Biochemist: The target is a toxin-activating lysine-acyltransferase from Chitinibacteraceae, possibly a single domain of it: MLQIKFEPDSFEEGISRQVGFAAKIMSENKKYMQFQFAAIPQWIRMPVLHEQCKFFFDGGGDPVGFVTWAMVSEKTLATILRDKDYILHASEWNDGEIIWIMDLCVNRNHFKPVFQYLKTFDFGGRDIYSAKRKIDGSFIRMKKWR

The starting antibody Fv, numbered sequentially along its heavy (H:) and light (L:) chains, is: VH: EVKLEESGGGLVQPGGSMKLSCAASGFSIKGLSIDWVRQSPEKGLEWVAEIKSKSKNYAIHYAESVKGRFTVSRDDSKSSVYLQMNSLRAEDTGIYYCSGLLLSYWGQGTLVTVSA VL: QVVLTQSPGIMSASPGEKVTITCSASSSVKEVYWFQQKPGTSPKLWIYSTNKLVSGVPARFRGSGSGTSYSLTISRMEAEDAATYYCQQDTKTSKTFGGGTKLEIK

Modelled complex:
Amino acid sequence: MLQIKFEPDSFEEGISRQVGFAAKIMSENKKYMQFQFAAIPQWIRMPVLHEQCKFFFDGGGDPVGFVTWAMVSEKTLATILRDKDYILHASEWNDGEIIWIMDLCVNRNHFKPVFQYLKTFDFGGRDIYSAKRKIDGSFIRMKKWR
Amino acid sequence: EVKLEESGGGLVQPGGSMKLSCAASGFSIKGLSIDWVRQSPEKGLEWVAEIKSKSKNYAIHYAESVKGRFTVSRDDSKSSVYLQMNSLRAEDTGIYYCSGLLLSYWGQGTLVTVSA
Amino acid sequence: QVVLTQSPGIMSASPGEKVTITCSASSSVKEVYWFQQKPGTSPKLWIYSTNKLVSGVPARFRGSGSGTSYSLTISRMEAEDAATYYCQQDTKTSKTFGGGTKLEIK
């Protein structure tokens, strides 16, 4: 049954609000504003559903940054490293124990505080990784955050 | 910096023994499989062994040419993998690499020479 | 145990020439991987899952094949492509490499 509401009153509306925050932050970032809109359900909604995300706000309550991560198997990690443009399937966002930073989108005025927060965040004692790549997308090394 | 580094190679007589080490620095091998691959001018690249992660019950597989003579082991707390080589033969001569992430990531190799 | 036979063992090609290297399996395999190695360096994964290029590999490279017959093709040879190429396959309990193909520039 379709319902028309002005105010959120469900779990699903909480998920949609987080996706909305991510979309707003992405629209204000030169790299991320180039993403196809179809990326939202696969790239943002998936980590939001898994609670594999954090959102950051300024003193006025405006969303200013987000981070998403995957919990991946060795096979999924190998694919990520081999293909700079790989889009995770829904089942790959949480198919293992290796924590891999998928996106960090922060306006430049807030990058330092967000990065310092992430260095102290407890991922259950696990190390956190991302890739360092050349401009052509070739893999150089894993970057350990903490 | 993240890397794999092999060590322990050198000169050994036929019938002798040698232990190679593979150390990961800048990351943990926990959750990863590690392979040993060797190379000689005569045979090119030859897979030797793999040891899987804890989630795969540390399963171990060997090439037929080394079964019964070589033993692989790992110490995740030290981010290291080892290859114990016994009853060495001249045809075991070559550069020994360790490799991770399903052969996506390789060390520089260590030379093993089996010669009288 | 699966044996991979590469052909040719050695070849030369002029700049701009099309190059084809073959890899034949003794029994059917799911997929093949290709590695590039230059003298004094470790092997590099070049093509995975038969036909997918690792990021950074030039688009002139192509992998193809199925069953027992696989190939690596360079549409137009360049000097930097001179290297030894190995095909590789997995089973549940083993991995095997082909004997290698040394590709030289004329």

Structural biologist: Every structure and binding outcome here is predicted from a modeled interface, not measured.

Biochemist: What is the predicted effect of H:Ser104Phe/L:Val54Asp on binding?

Structural biologist: Negative. In CDR-H3, H:Phe104 trades serine's hydrogen bond to the target's Arg82 for packing, while L:Asp54 forms a salt bridge with that arginine, which valine only grazed. But the pose shifts, and H:Leu102 and L:Ser55 lose their backbone hydrogen bonds to Arg82. That may outweigh the new charge pair, though neither swap can be singled out.

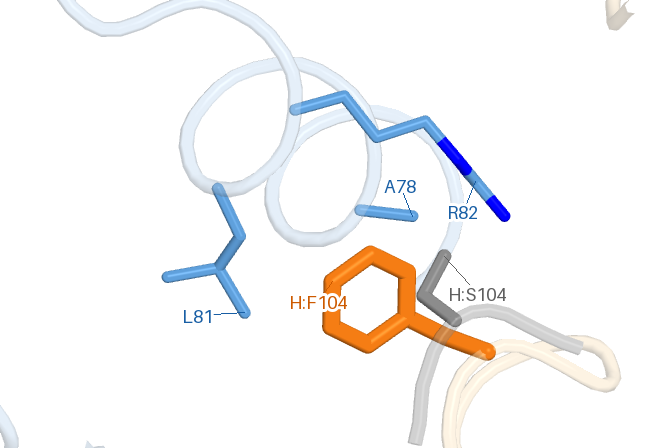
H:Ser104Phe beside target Ala78, Leu81 and Arg82, with the old side chain gray, the new one orange and the target blue. Each close-up shows one of several predicted models, with close polar atoms joined by dashes; only those that persist from model to model count as bonds in the text.

Biochemist: Does H:Leu101Gly/L:Tyr48Asp outperform the parent sequence?

Structural biologist: No, it is predicted to do far worse, with no reliable pose. In the parent, H:Leu101 of CDR-H3 rests on the target's Leu77, and framework L:Tyr48 lies against Arg82. Both swaps remove bulky packing surfaces, so either could be responsible.

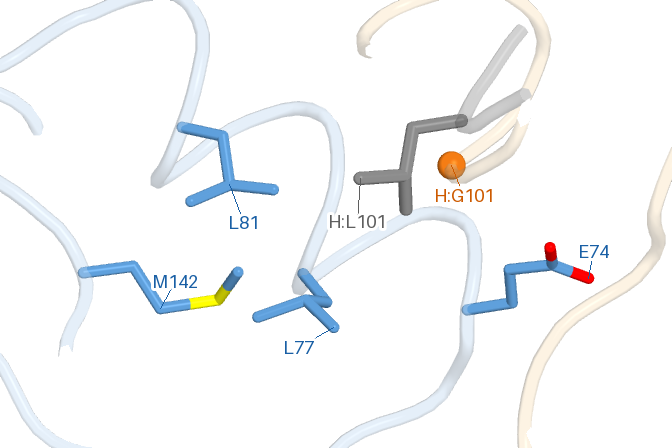
H:Leu101Gly with target Glu74, Leu77, Leu81 and Met142.

Biochemist: Is H:Ser28Gly an improvement or a regression?

Structural biologist: A predicted improvement, and it becomes the parent sequence. This CDR-H1 position hydrogen-bonds to the target's Tyr129 through its backbone, which glycine still does. H:Lys30 gains hydrogen bonds to Gly125 and Asp127, and H:Glu1 a salt bridge to Arg141, although H:Tyr105 leaves Phe139. Glycine's flexibility may let the loop settle better.

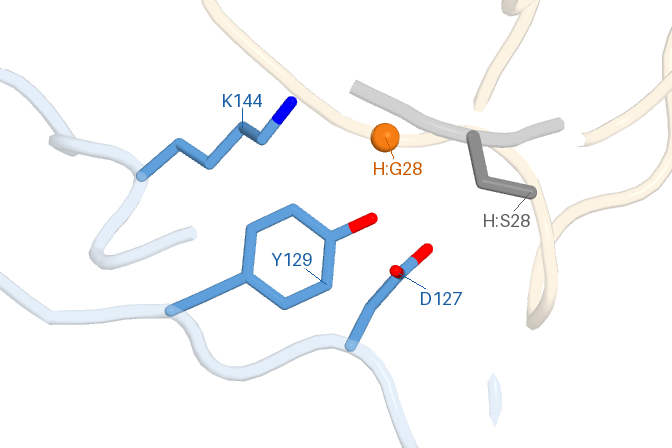
H:Ser28Gly with target Asp127, Tyr129 and Lys144.

Biochemist: Is H:Ser33Gln/L:Tyr48Trp predicted to bind more strongly?

Structural biologist: No, it appears comparable, so the parent stays. H:Gln33 keeps the backbone hydrogen bond to the target's Glu74 but loses the one from serine's hydroxyl. The larger L:Trp48 covers Thr79 as well as Arg82. The Arg141 salt bridge and Asp127 hydrogen bond also go, so gains and losses may cancel.

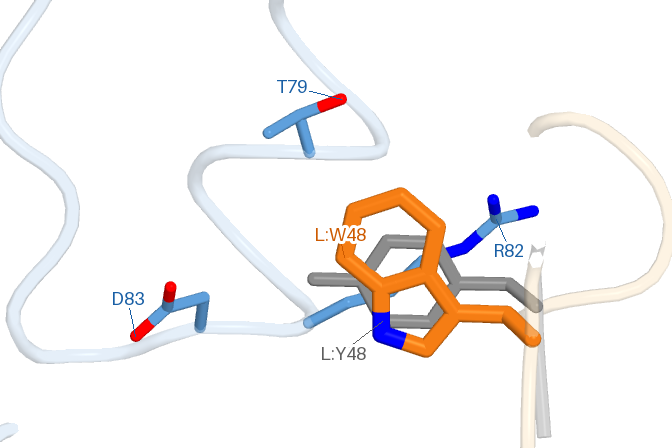
L:Tyr48Trp with target Thr79, Arg82 and Asp83.

Biochemist: Would H:Ser33Lys/L:Val54Glu make a stronger or weaker binder?

Structural biologist: Far weaker, by prediction, and without a dependable pose. The charges look complementary, since H:Ser33 bonds to Glu74 and L:Val54 sits near Arg82. But lysine may be too long to replace a short hydroxyl, and this is another setback involving an acid at L:54. The two effects can't be separated.

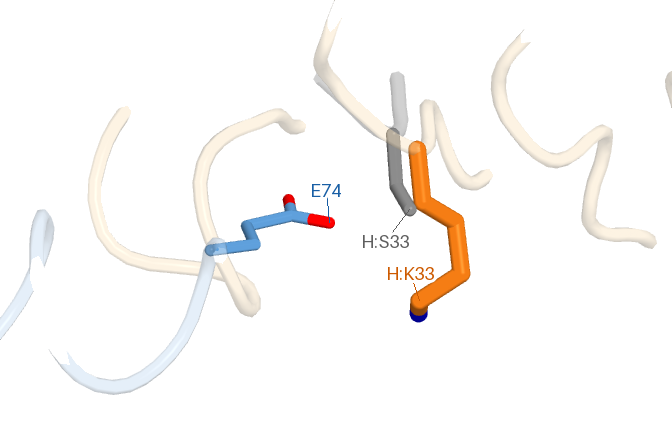
H:Ser33Lys with target Glu74.

Biochemist: What would H:Gly31Ser/H:Ser104Phe do to target engagement?

Structural biologist: Probably strengthen it, and both swaps carry forward. In CDR-H1, H:Ser31 packs against the target's Ile98, which glycine hardly reached. H:Phe104 exchanges the Arg82 hydrogen bond for packing on Leu81 and Arg82, while H:Leu102 gains Ala78 and H:Tyr105 gains Leu81. Fuller coverage of this largely nonpolar helical patch plausibly offsets losing the Arg141 salt bridge and Asp127 hydrogen bond.

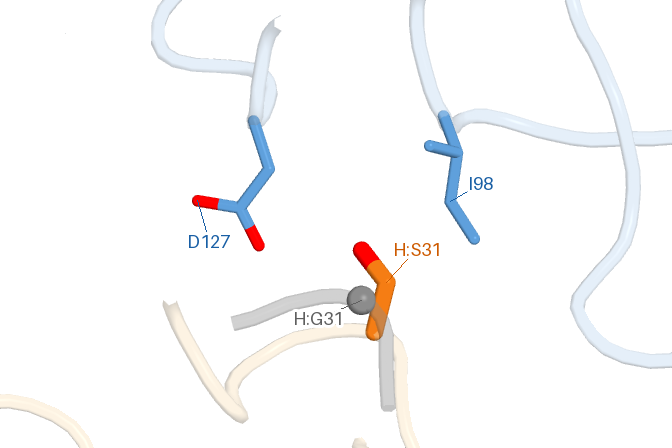
H:Gly31Ser with target Ile98 and Asp127.

Biochemist: And the effect of H:Ser31Ile?

Structural biologist: Negative, in the model. Isoleucine keeps Ile98 and adds Tyr129, but H:Lys30 loses its bond to Gly125, and H:Leu101 comes away from Ala78 and Leu81. The extra bulk seems to displace better contacts elsewhere.

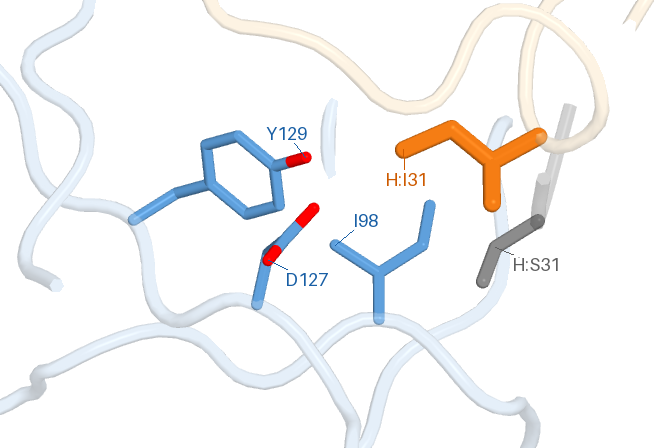
H:Ser31Ile with target Ile98, Asp127 and Tyr129.

Biochemist: Does H:Leu102Ile/L:Ser55Trp beat the parent sequence?

Structural biologist: No, it is expected to underperform. H:Ile102 holds Glu74, Lys75 and Arg82 but loses Ala78. In CDR-L2, L:Trp55 adds packing on Arg82 and Phe139 and a bond to Leu81's backbone, yet gives up the serine hydroxyl's bonds to the backbone of Arg82 and Lys84. Either loss could matter more than the added surface.

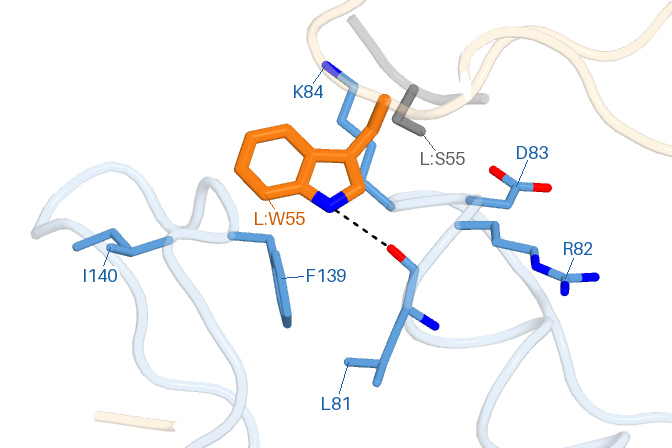
L:Ser55Trp with target Leu81, Arg82, Asp83, Lys84, Phe139 and Ile140.

Biochemist: Is H:Gly26Trp/H:Tyr105Phe a step forward or back?

Structural biologist: Neither; it is predicted to perform on par and isn't kept. H:Trp26 only skims the target's Met142, Lys143 and Lys144, little more than glycine did. H:Phe105 retains Leu81 and Met142 and adds Phe139, suggesting that the ring matters more than tyrosine's hydroxyl.

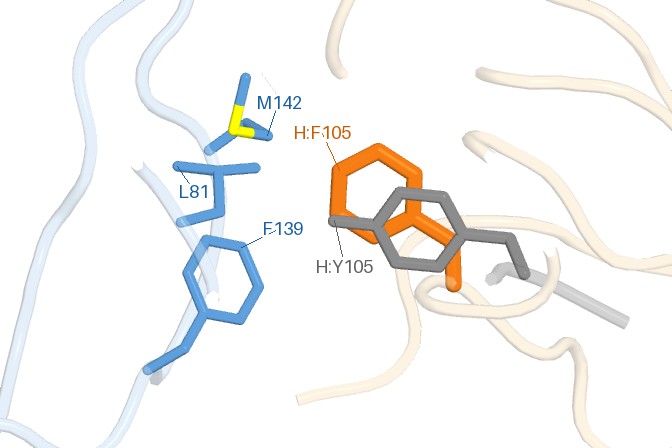
H:Tyr105Phe with target Leu81, Phe139 and Met142.

Biochemist: Is H:Leu101Arg expected to bind more tightly?

Structural biologist: No, it appears to bind far more weakly, and no convincing pose emerges. Leucine sits against the target's Leu77, Ala78 and Leu81, a greasy patch that probably cannot accommodate a long, charged side chain.

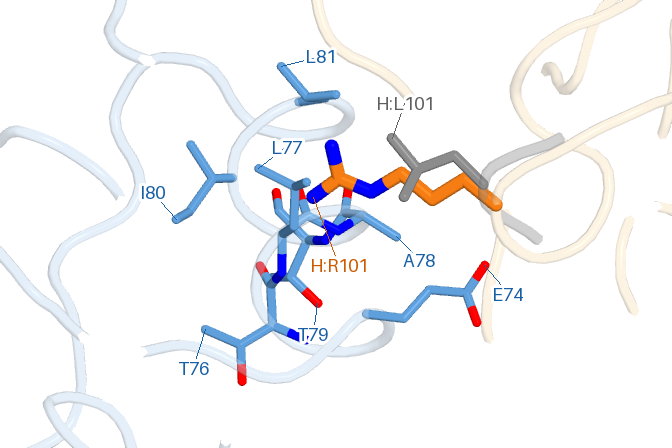
H:Leu101Arg laid onto the parent's pose, with target Glu74, Leu77, Ala78 and Leu81 among the residues drawn.

Biochemist: With H:Phe104Gly, is the binder stronger or weaker?

Structural biologist: Much weaker, as modeled. The ring's packing on Leu81 and Arg82 disappears, and glycine makes no stable contact. H:Leu101 also loses Leu77, Ala78 and Leu81, with H:Leu103 only partly taking over. Removing the side chain apparently rearranges CDR-H3.

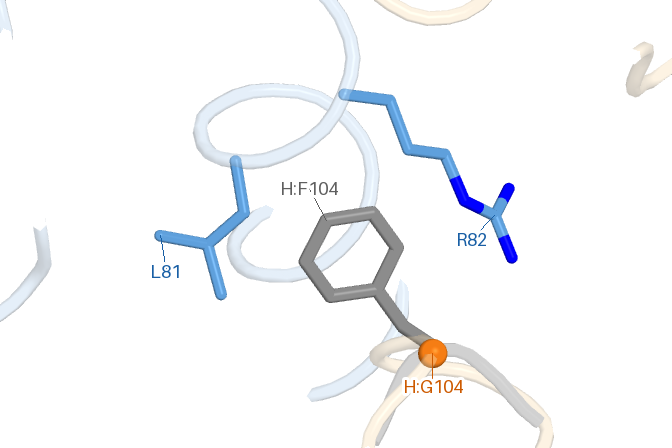
H:Phe104Gly with target Leu81 and Arg82.

Biochemist: What do you predict for H:Phe27Ile/H:Ser33Thr?

Structural biologist: Probably stronger engagement, making this the new parent sequence. H:Ile27 packs on the target's Tyr129 and Met142, where phenylalanine reached only Tyr129. H:Thr33 preserves serine's hydrogen bonding to Glu74 while adding a methyl group. H:Leu102 loses Ala78 and H:Tyr105 loses Met142, so contacts only partly explain the gain, which belongs to the pair.

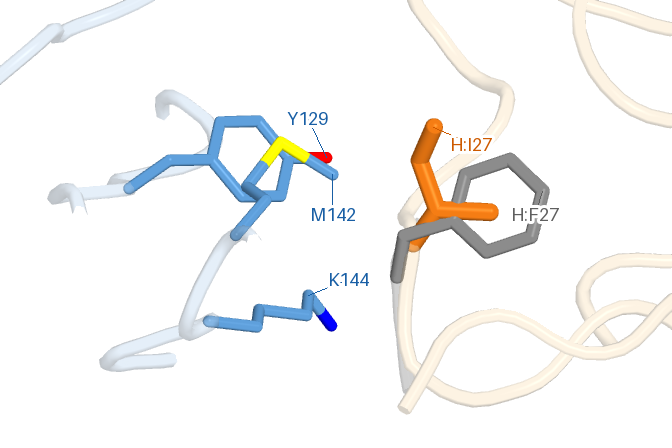
H:Phe27Ile with target Tyr129, Met142 and Lys144.

Biochemist: What effect does H:Ile27Phe/H:Phe104Ser have?

Structural biologist: A negative one, by prediction. H:Phe27 merely brushes Tyr129 and leaves Met142, while H:Ser104 regains its Arg82 hydrogen bond but gives up packing on Leu81 and Arg82. New hydrogen bonds from H:Lys30 and H:Ser31 to Asp127 apparently fail to compensate.

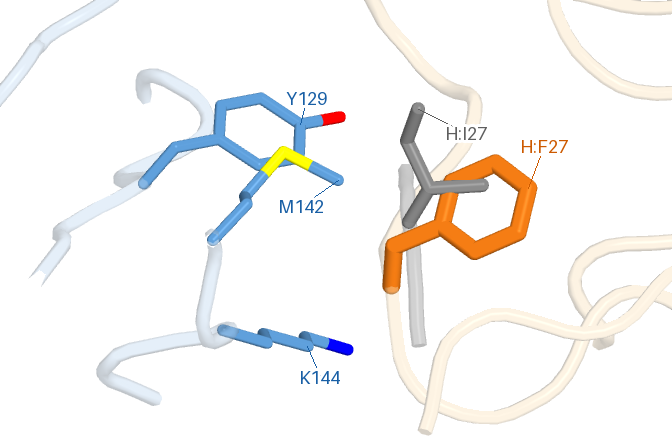
H:Ile27Phe with target Tyr129, Met142 and Lys144.

Biochemist: Does H:Ile27Phe/H:Gly28Ser outperform the parent sequence?

Structural biologist: No, it is predicted to underperform. H:Phe27 still packs on Tyr129 and Met142, and H:Ser28 keeps the backbone bond to Tyr129. However, H:Lys30 loses Gly125 and Asp127, mirroring its gains when glycine came in. That suggests H:28 helps position the loop.

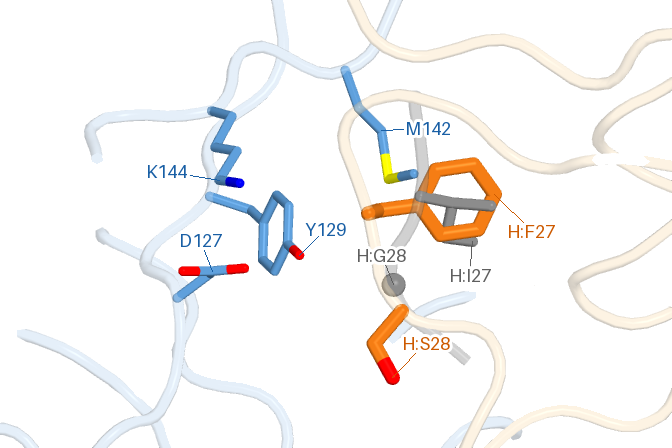
H:Ile27Phe/H:Gly28Ser with target Asp127, Tyr129, Met142 and Lys144.

Biochemist: Which design is best overall?

Structural biologist: The one carrying H:Phe27Ile/H:Ser28Gly/H:Gly31Ser/H:Ser33Thr/H:Ser104Phe, which has a confidently modeled interface and is predicted to bind far better than the start: VH: EVKLEESGGGLVQPGGSMKLSCAASGIGIKSLTIDWVRQSPEKGLEWVAEIKSKSKNYAIHYAESVKGRFTVSRDDSKSSVYLQMNSLRAEDTGIYYCSGLLLFYWGQGTLVTVSA VL: QVVLTQSPGIMSASPGEKVTITCSASSSVKEVYWFQQKPGTSPKLWIYSTNKLVSGVPARFRGSGSGTSYSLTISRMEAEDAATYYCQQDTKTSKTFGGGTKLEIK

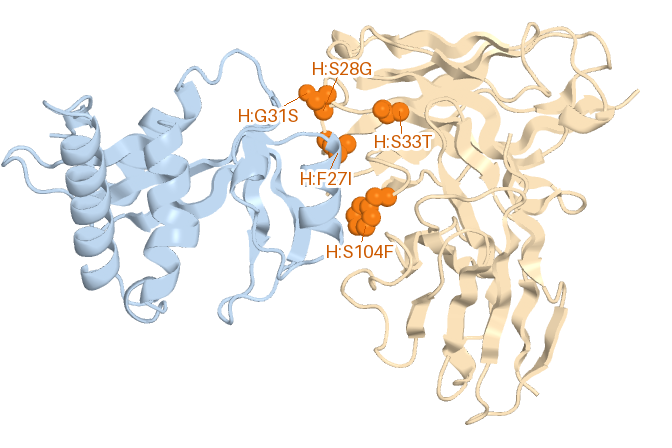
The whole final complex, with the target pale blue, the binder pale orange and side chains that differ from the start as orange spheres.

Biochemist: So what does this target want from a binder?

Structural biologist: The predictions favor nonpolar CDR-H3 side chains on its helical patch: leucine at H:101 against Leu77 and Ala78, phenylalanine at H:104 against Leu81 and Arg82, and an aromatic ring at H:105. Arg82 is best held by packing from L:Tyr48 and hydrogen bonds from H:Leu102's backbone and L:Ser55. In CDR-H1, they favor isoleucine at H:27 against Tyr129 and Met142, glycine at H:28, a small serine at H:31 beside Ile98, and a short hydroxyl side chain at H:33 for Glu74.

They argue against arginine at H:101, glycine at H:104 and isoleucine at H:31. Tryptophan at L:55 and new charges facing Glu74 or Arg82 also look unfavorable, though those appear only in paired swaps.